The target is a DUF1310 family protein from Streptococcus suis, or possibly one domain of it.

Target sequence: MRKIVEEQLKYLDNEALSEEGLIKTYEIDDSSIIHSPMGGISFNIFLNSDRKLRVVFELEKDSNTGKIEYSGGGYSSEVKKLVGEINND

Starting antibody Fv, heavy and light variable domains: VH: QVQLVQSGAEVKKPGSSVKVSCKASGGTLSNYAVSWVRQAPGQGLEWMGGIIFISGTANYAQKFQGRVTITADESTSTAYMELSSLRSEDTAVYYCARGTVHRTLQGLLILLKLDIWGQGTTVTVSS VL: QSALTQPASVSASPGQSITISCTGTSSGVRRLRFVSWYQQHPGKAPKLLIFDVSKRASGVSHRFSGSKSGNTASLTISGLQAEDEADYYCASAKGDNTIVFGTGTKVTVL

A model of the two together, with the target as the first chain:
Amino acid sequence: MRKIVEEQLKYLDNEALSEEGLIKTYEIDDSSIIHSPMGGISFNIFLNSDRKLRVVFELEKDSNTGKIEYSGGGYSSEVKKLVGEINND
Amino acid sequence: QVQLVQSGAEVKKPGSSVKVSCKASGGTLSNYAVSWVRQAPGQGLEWMGGIIFISGTANYAQKFQGRVTITADESTSTAYMELSSLRSEDTAVYYCARGTVHRTLQGLLILLKLDIWGQGTTVTVSS
Amino acid sequence: QSALTQPASVSASPGQSITISCTGTSSGVRRLRFVSWYQQHPGKAPKLLIFDVSKRASGVSHRFSGSKSGNTASLTISGLQAEDEADYYCASAKGDNTIVFGTGTKVTVL
């Protein structure tokens, strides 16, 4: 779960979780965890100790391998603003 | 061993079009992207665009937007690049290269790991 | 104007180490993303050396290493050998699923 989260955050900001990064920290919202009958997991995280910087994760279990993999998610407009125009710089 | 095999050299007149093919042998491209990279004589590498096989989504460098079309045939594991309105400065070797694709919060992302390259296709544009 | 600048050439004697820089410009790439490095011998297709800043591709010598500091990535070749004479390109991904190559560096082994 944490490995998948950290990998995804680095796609948003390649310096994530470092002093140089725009994303410096994250916290898993344990109360948001929802398990599905198919073995999937849904949950939120918050970035930089800011509840407006919300990211939603959807993970699914691969029926062939049994491994949990990233399936989808989303993020708040505040997160979009934070990571902004990385591709333009 | 997966290999990318490209179509043969082409000689074209200004104003015409060229379509280069790139076929995977020994494997498939289903979980990959194919990038097209050209190199004019004595010049550096220039990324033209790429396509993600599972979605059919193509992205292009701004310089080539409107002149290049990149397509994929999933059933034959073949990518194509077509460059129109050819000029003498389009004379180059054209490479295809396979890259990894990951699902991300921003959609499908081509990771910059171009691990298998085609042999190159020389396109000469002359009158 | 290229978004990634490399020195045009670097030379050294066999056994020495060299470092090739790759710098994003303020008008182009603000943050380097998934930096990769490619070696190209004359008449040959490029070959992947380094991906994700510092990870070596399969079969690539440990003499090749990559790093990044700020908006500059570096490729270091230690124990320089004659077969290392080639052109070297960095590349960076952009957020819109596009890729940009550096200007290229010709390495000469003296």

The site spans a helix bearing Q8, K10, Y11 and L12, strands bearing V55, F57, Y70, G73 and Y75, and nearby N14, E15, I86, N87 and D89. At the start, the antibody's CDR-H3 loop lies against the helix and strands, while CDR-L1 reaches Y11, E15 and D89. Numbering runs sequentially along each chain. Every structure and binding effect here is computed, and nothing has been measured.

## Variant 1: CDR-H3 and CDR-L1

Does predicted binding rise after heavy-chain T100->E/Q106->L and light-chain R30->F?

Result: Yes, it rises. Heavy-chain Q106 lies against target L12 and Y75; leucine keeps L12, a suitably nonpolar partner, and trades Y75 for N87. Light-chain position 30 gives up a salt bridge to target D89 and only grazes I86, while neither residue at heavy-chain 100 holds a steady contact. No single change can be credited, and all three enter the running best.

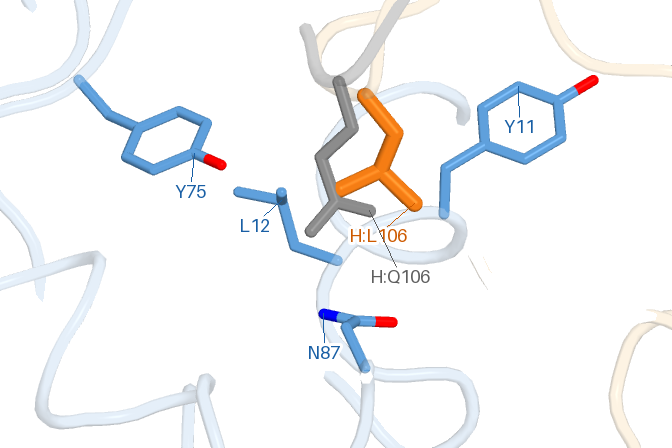
Heavy-chain Q106->L near target Y11, L12, Y75 and N87, with the old side chain gray, the new one orange and target residues blue. Dashes in these pictures mark polar contacts in a single prediction; the discussion ignores those that don't recur across predictions.

## Variant 2: Heavy-chain 105

Is predicted binding lost with heavy-chain L105->Y?

Result: Yes, it declines sharply. This CDR-H3 leucine nestles among target Q8, L12, V55, Y70, G73, G74 and Y75, with backbone hydrogen bonds to Q8 and Y70. The tyrosine variant cannot be placed reliably, suggesting that the pocket is shaped for leucine. L105 stays.

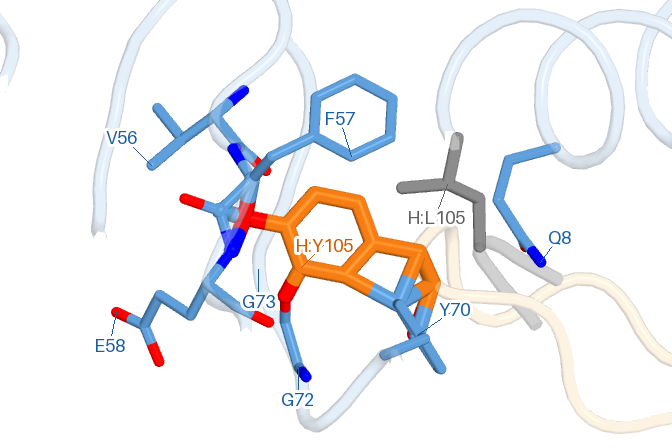
Heavy-chain L105->Y near target Q8, F57, Y70 and G73.

## Variant 3: Heavy-chain 104 and 105, light-chain 33

Is the variant with heavy-chain T104->W/L105->Y and light-chain R33->N predicted to strengthen or weaken binding?

Result: It is predicted to weaken it greatly. In the running best, heavy-chain T104 touches target Y11, and light-chain R33 rests against target K10 and N14. The variant's position is uncertain. L105->Y is very costly alone, so we learn little about the other changes, and none is kept.

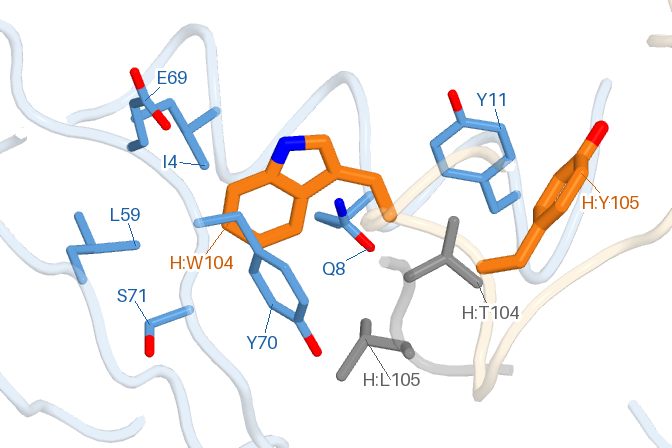
Heavy-chain T104->W/L105->Y laid onto the earlier pose, near target Q8, Y11 and Y70.

## Variant 4: Heavy-chain 105

Does computed binding rise after heavy-chain L105->W?

Result: No, it falls steeply, and no dependable pose emerges. Tryptophan is hydrophobic like leucine, so greasiness alone seems insufficient between target L12, V55 and Y70. Its rigid rings probably do not fit, and leucine remains.

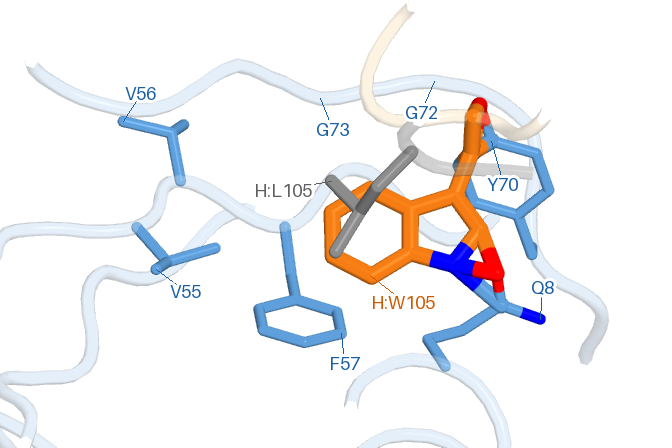
Heavy-chain L105->W near target Q8, V55, F57 and Y70.

## Variant 5: CDR-H3 and CDR-L3

Is modelled binding lost with heavy-chain T104->K/L111->Y and light-chain K94->R?

Result: Yes, it declines heavily. Heavy-chain T104 and L111 both touch target Y11, while light-chain K94 only brushes target N88. Larger side chains might crowd Y11, but the new arrangement is unresolved and the changes cannot be separated. All are dropped.

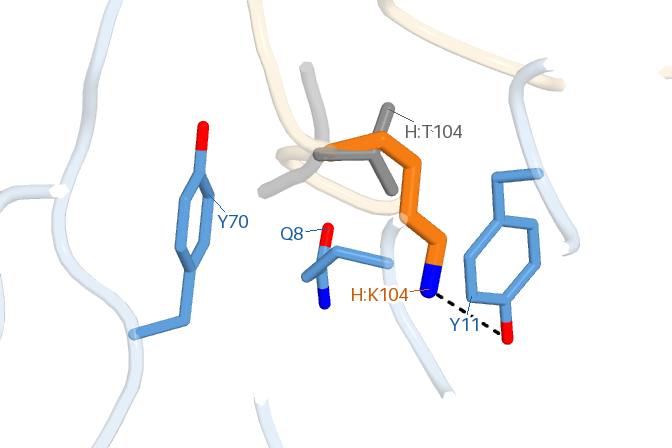
Heavy-chain T104->K near target Q8, Y11 and Y70.

## Variant 6: Heavy-chain 109

Is the heavy-chain L109->D variant predicted to strengthen or weaken binding?

Result: It is predicted to weaken it severely. This CDR-H3 leucine leans on target Y11, and with aspartate the complex has no trustworthy pose. A short, charged side chain is presumably a poor cover for an aromatic ring. L109 stays.

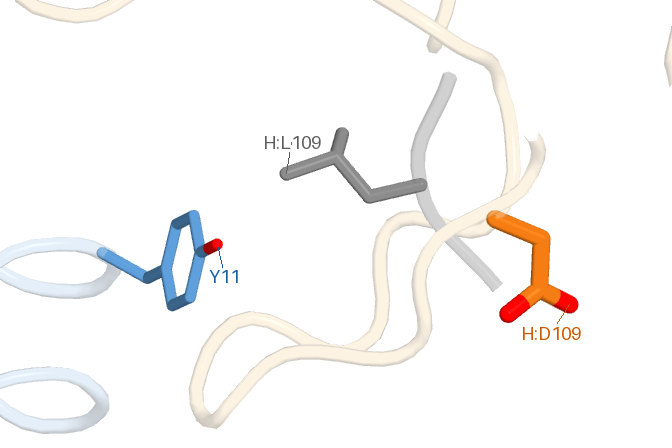
Heavy-chain L109->D laid onto the earlier pose, beside target Y11.

## Variant 7: Heavy-chain 105 and 111, light-chain 31

Does predicted binding rise after heavy-chain L105->Y/L111->F and light-chain R31->V?

Result: No, it falls a long way, leaving the pose in doubt. Light-chain R31 hydrogen-bonds to target N87 and the backbone of Y11 and L12, which a valine side chain cannot do. Heavy-chain L111 adjoins target Y11. Yet L105->Y could explain the loss unaided, and nothing carries forward.

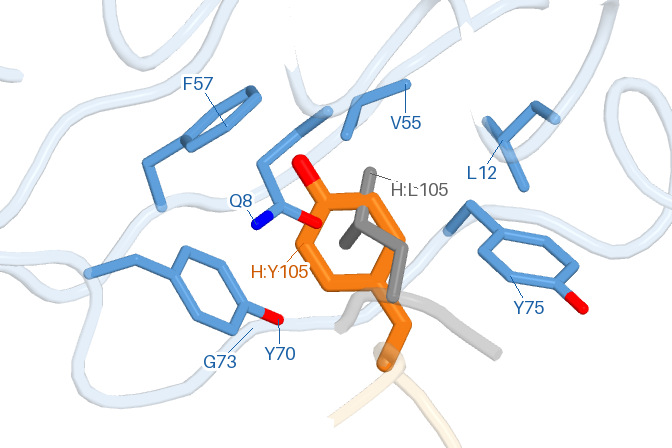
Heavy-chain L105->Y laid onto the earlier pose, among target Q8, L12, V55, Y70 and Y75.

## Variant 8: Heavy-chain 106

Is predicted binding lost with heavy-chain L106->W?

Result: Yes, it declines. Leucine sits against target L12 and N87, whereas the tryptophan variant has no settled placement. The larger side chain may be too much for this space, and L106 is retained.

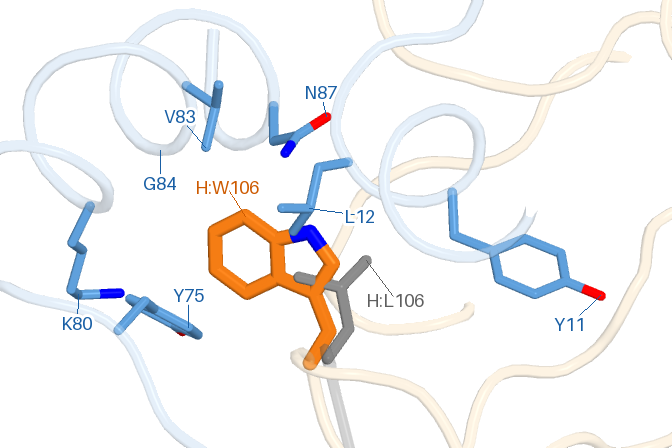
Heavy-chain L106->W near target L12, Y75, V83 and N87.

## Variant 9: Light-chain 33

Is the light-chain R33->D variant predicted to strengthen or weaken binding?

Result: It is predicted to weaken it. The CDR-L1 arginine lies along target K10 and N14. Aspartate might seem a natural partner for that lysine, but the variant yields no reliable pose. Arginine's reach may matter more than charge pairing, and it stays.

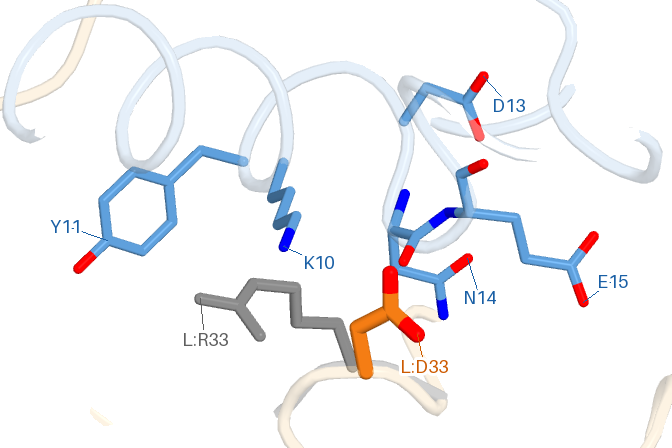
Light-chain R33->D laid onto the earlier pose, near target K10, Y11 and N14.

## Variant 10: Heavy-chain 111

Does modelled binding rise after heavy-chain L111->Q?

Result: Yes, it rises. Leucine touches target Y11, while glutamine makes no lasting contact, so the contacts do not explain the gain. Perhaps a polar residue suits this edge of the interface. Q111 joins the running best.

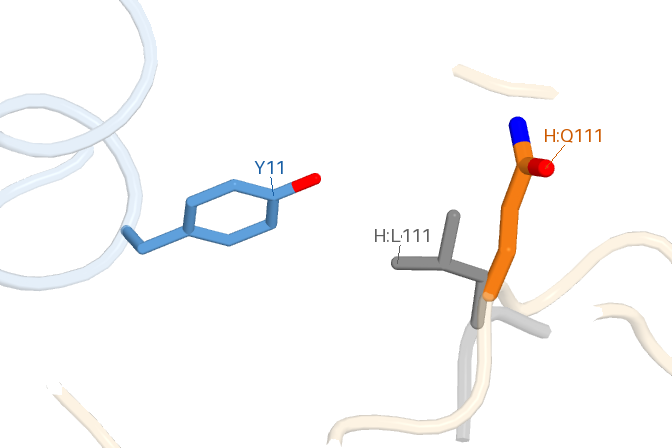
Heavy-chain L111->Q near target Y11.

## Variant 11: Heavy-chain 104

Is computed binding lost with heavy-chain T104->L?

Result: Yes, it declines sharply. Threonine fits against target Y11, but the leucine variant cannot be positioned with confidence. This isolated change suggests that the spot needs something small or hydroxyl-bearing. T104 remains.

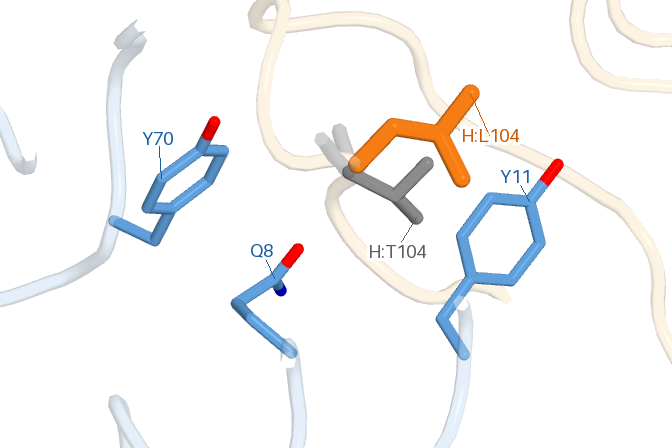
Heavy-chain T104->L near target Q8, Y11 and Y70.

## Variant 12: CDR-H3 and CDR-L3

Is the variant with heavy-chain R103->P/L106->F and light-chain T98->R predicted to strengthen or weaken binding?

Result: It is predicted to weaken it greatly, with no clear pose. Heavy-chain R103 lies against target Y70 and makes a backbone hydrogen bond to Q8, an arrangement proline could distort. Heavy-chain L106 meets target L12 and N87, and light-chain T98 has no steady partner. The cause cannot be isolated, and all three changes are discarded.

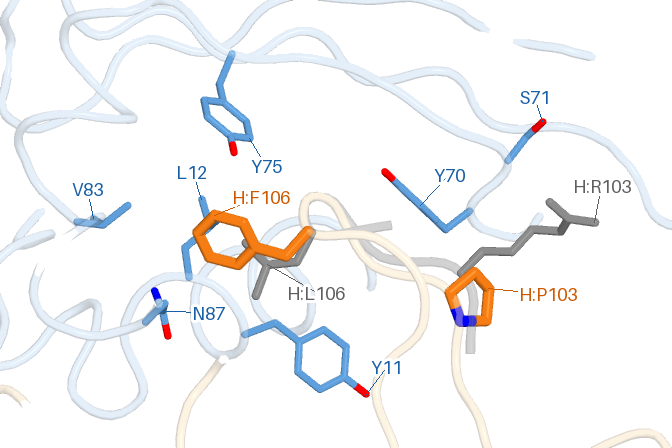
Heavy-chain R103->P/L106->F near target Y11, L12, Y70 and N87.

## Variant 13: Light-chain 33

Does predicted binding rise after light-chain R33->E?

Result: No, it falls steeply. Glutamate forms a salt bridge with target K10 and a backbone hydrogen bond to N14. However, arginine's hydrogen bonds to the backbone of target K10 and Y11 disappear, along with its packing against Y11. Since aspartate also does worse, this position seems to want a long hydrogen-bond donor more than an acid. R33 stays.

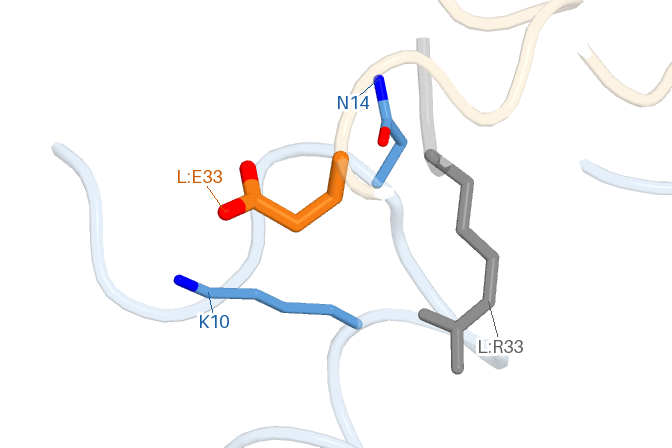
Light-chain R33->E near target K10 and N14, with the old binder laid onto the new pose.

## Variant 14: Heavy-chain 112

Is modelled binding lost with heavy-chain L112->P?

Result: No, it improves. Neither residue steadily touches the target, but heavy-chain R103 gains contact with target S71, and heavy-chain L106 with target Y11. Proline restricts the backbone and may hold CDR-H3 in a helpful shape. P112 enters the running best.

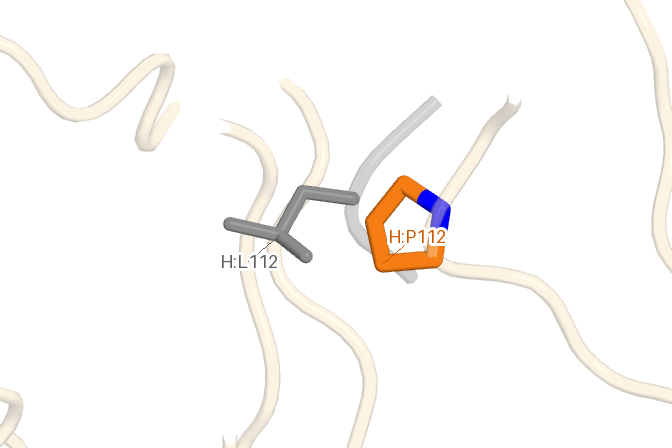
Heavy-chain L112->P, with no target residue close enough to draw.

## Variant 15: Light-chain 96

Is the light-chain D96->R variant predicted to strengthen or weaken binding?

Result: It is predicted to strengthen it. The CDR-L3 aspartate sits near target D89, a like charge. With arginine, this position makes backbone hydrogen bonds with target N87 and D89, and light-chain G28 adds one to target N14. No salt bridge appears, so relief of repulsion may be what lets the loop settle. R96 is carried forward.

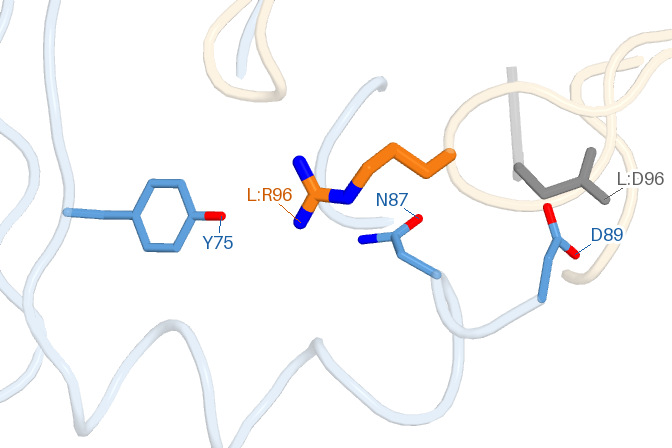
Light-chain D96->R near target Y75, N87 and D89.

## Variant 16: Heavy-chain 105 and 106, light-chain 34

Does computed binding rise after heavy-chain L105->I/L106->F and light-chain F34->W?

Result: No, it falls heavily. Heavy-chain I105 keeps target L12 and Y75 but loses V55, F57, Y70 and G73. Heavy-chain F106 adds target Y75, and light-chain W34 adds target K10. Heavy-chain R103 and light-chain R96 lose backbone hydrogen bonds to target Q8 and N87, respectively. Isoleucine's earlier branching may leave the pocket underfilled, though it is not tested alone. None of the changes is kept.

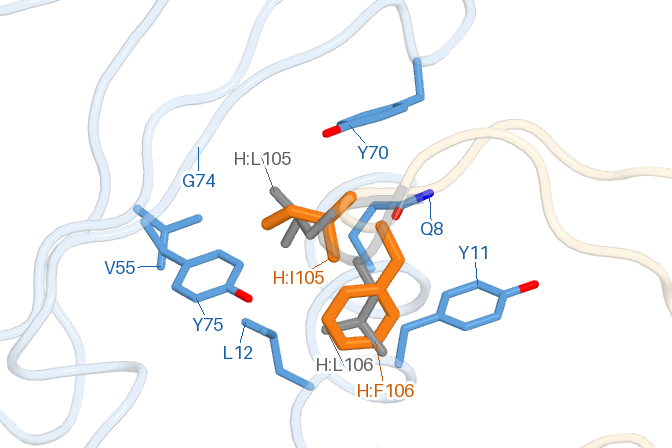
Heavy-chain L105->I/L106->F near target L12, V55, Y70 and Y75.

## Variant 17: Heavy-chain 104

Is predicted binding lost with heavy-chain T104->S?

Result: No, it is roughly preserved. Serine keeps threonine's contact with target Y11 and adds a backbone hydrogen bond to Y70. Unlike leucine, it is small and carries a hydroxyl, which may explain the tolerance. With no clear gain, T104 stays.

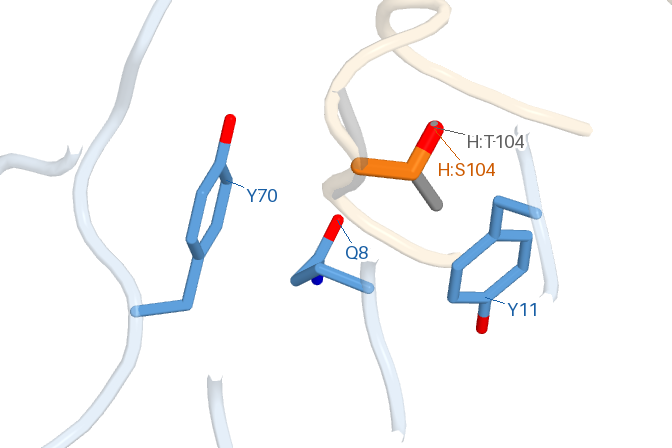
Heavy-chain T104->S near target Q8, Y11 and Y70.

## Variant 18: Heavy-chain 102

Is the heavy-chain H102->I variant predicted to strengthen or weaken binding?

Result: It is predicted to weaken it. Histidine hydrogen-bonds to target Y11, whereas isoleucine merely rests against it. Neighbouring heavy-chain R103 also loses its hold on target Q8 and S71. New contacts with target N87 elsewhere apparently do not compensate, and H102 remains.

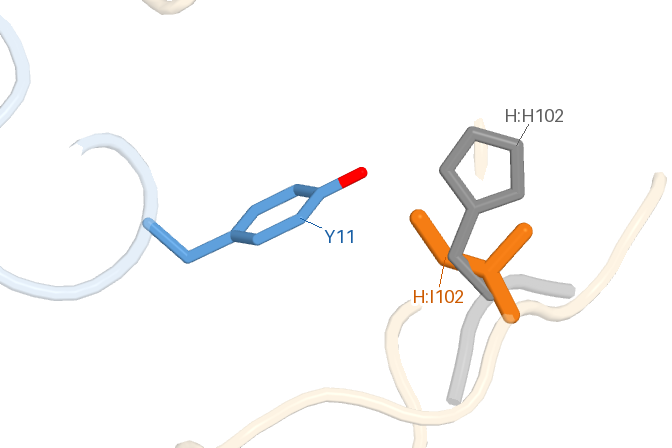
Heavy-chain H102->I beside target Y11.

## What the target wants

The overall best is variant 15, with heavy-chain T100->E/Q106->L/L111->Q/L112->P and light-chain R30->F/D96->R. Its predicted binding is far better than the starting design's, and its interface is modelled with confidence.

Final sequence: VH: QVQLVQSGAEVKKPGSSVKVSCKASGGTLSNYAVSWVRQAPGQGLEWMGGIIFISGTANYAQKFQGRVTITADESTSTAYMELSSLRSEDTAVYYCARGEVHRTLLGLLIQPKLDIWGQGTTVTVSS VL: QSALTQPASVSASPGQSITISCTGTSSGVFRLRFVSWYQQHPGKAPKLLIFDVSKRASGVSHRFSGSKSGNTASLTISGLQAEDEADYYCASAKGRNTIVFGTGTKVTVL

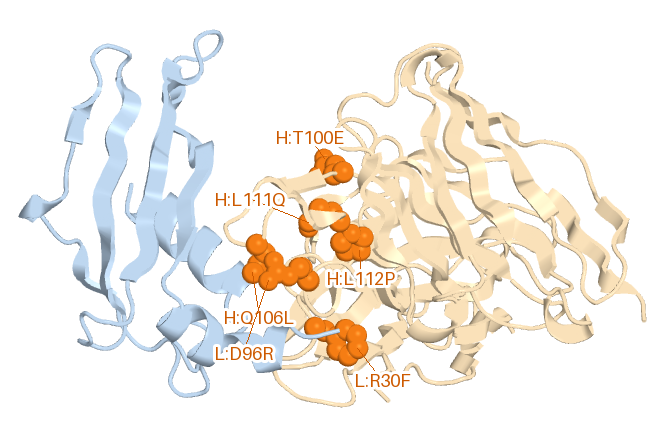
The final complex, with the target pale blue, the binder pale orange and side chains that differ from the start as orange spheres.

The predictions favor leucine at heavy-chain 105, filling the pocket lined by target L12, V55, F57, Y70, G73 and Y75, with another leucine beside it at 106. Around target Y11, they favor a hydrogen-bonding histidine at heavy-chain 102, a small threonine or serine at 104 and a nonpolar leucine at 109. Heavy-chain R103 and light-chain R31 and F34 also contribute contacts, though none is tested alone. Arginine is preferred at light-chain 33, beside target K10, and at light-chain 96, near target D89. Away from steady contact, glutamine at heavy-chain 111 and proline at 112 are favored.

The predictions argue against large aromatics at heavy-chain 105, tryptophan at 106, extra bulk at 104 and aspartate at 109. They also disfavor acids at light-chain 96 and 33, even where an acid at 33 gains a salt bridge to the target.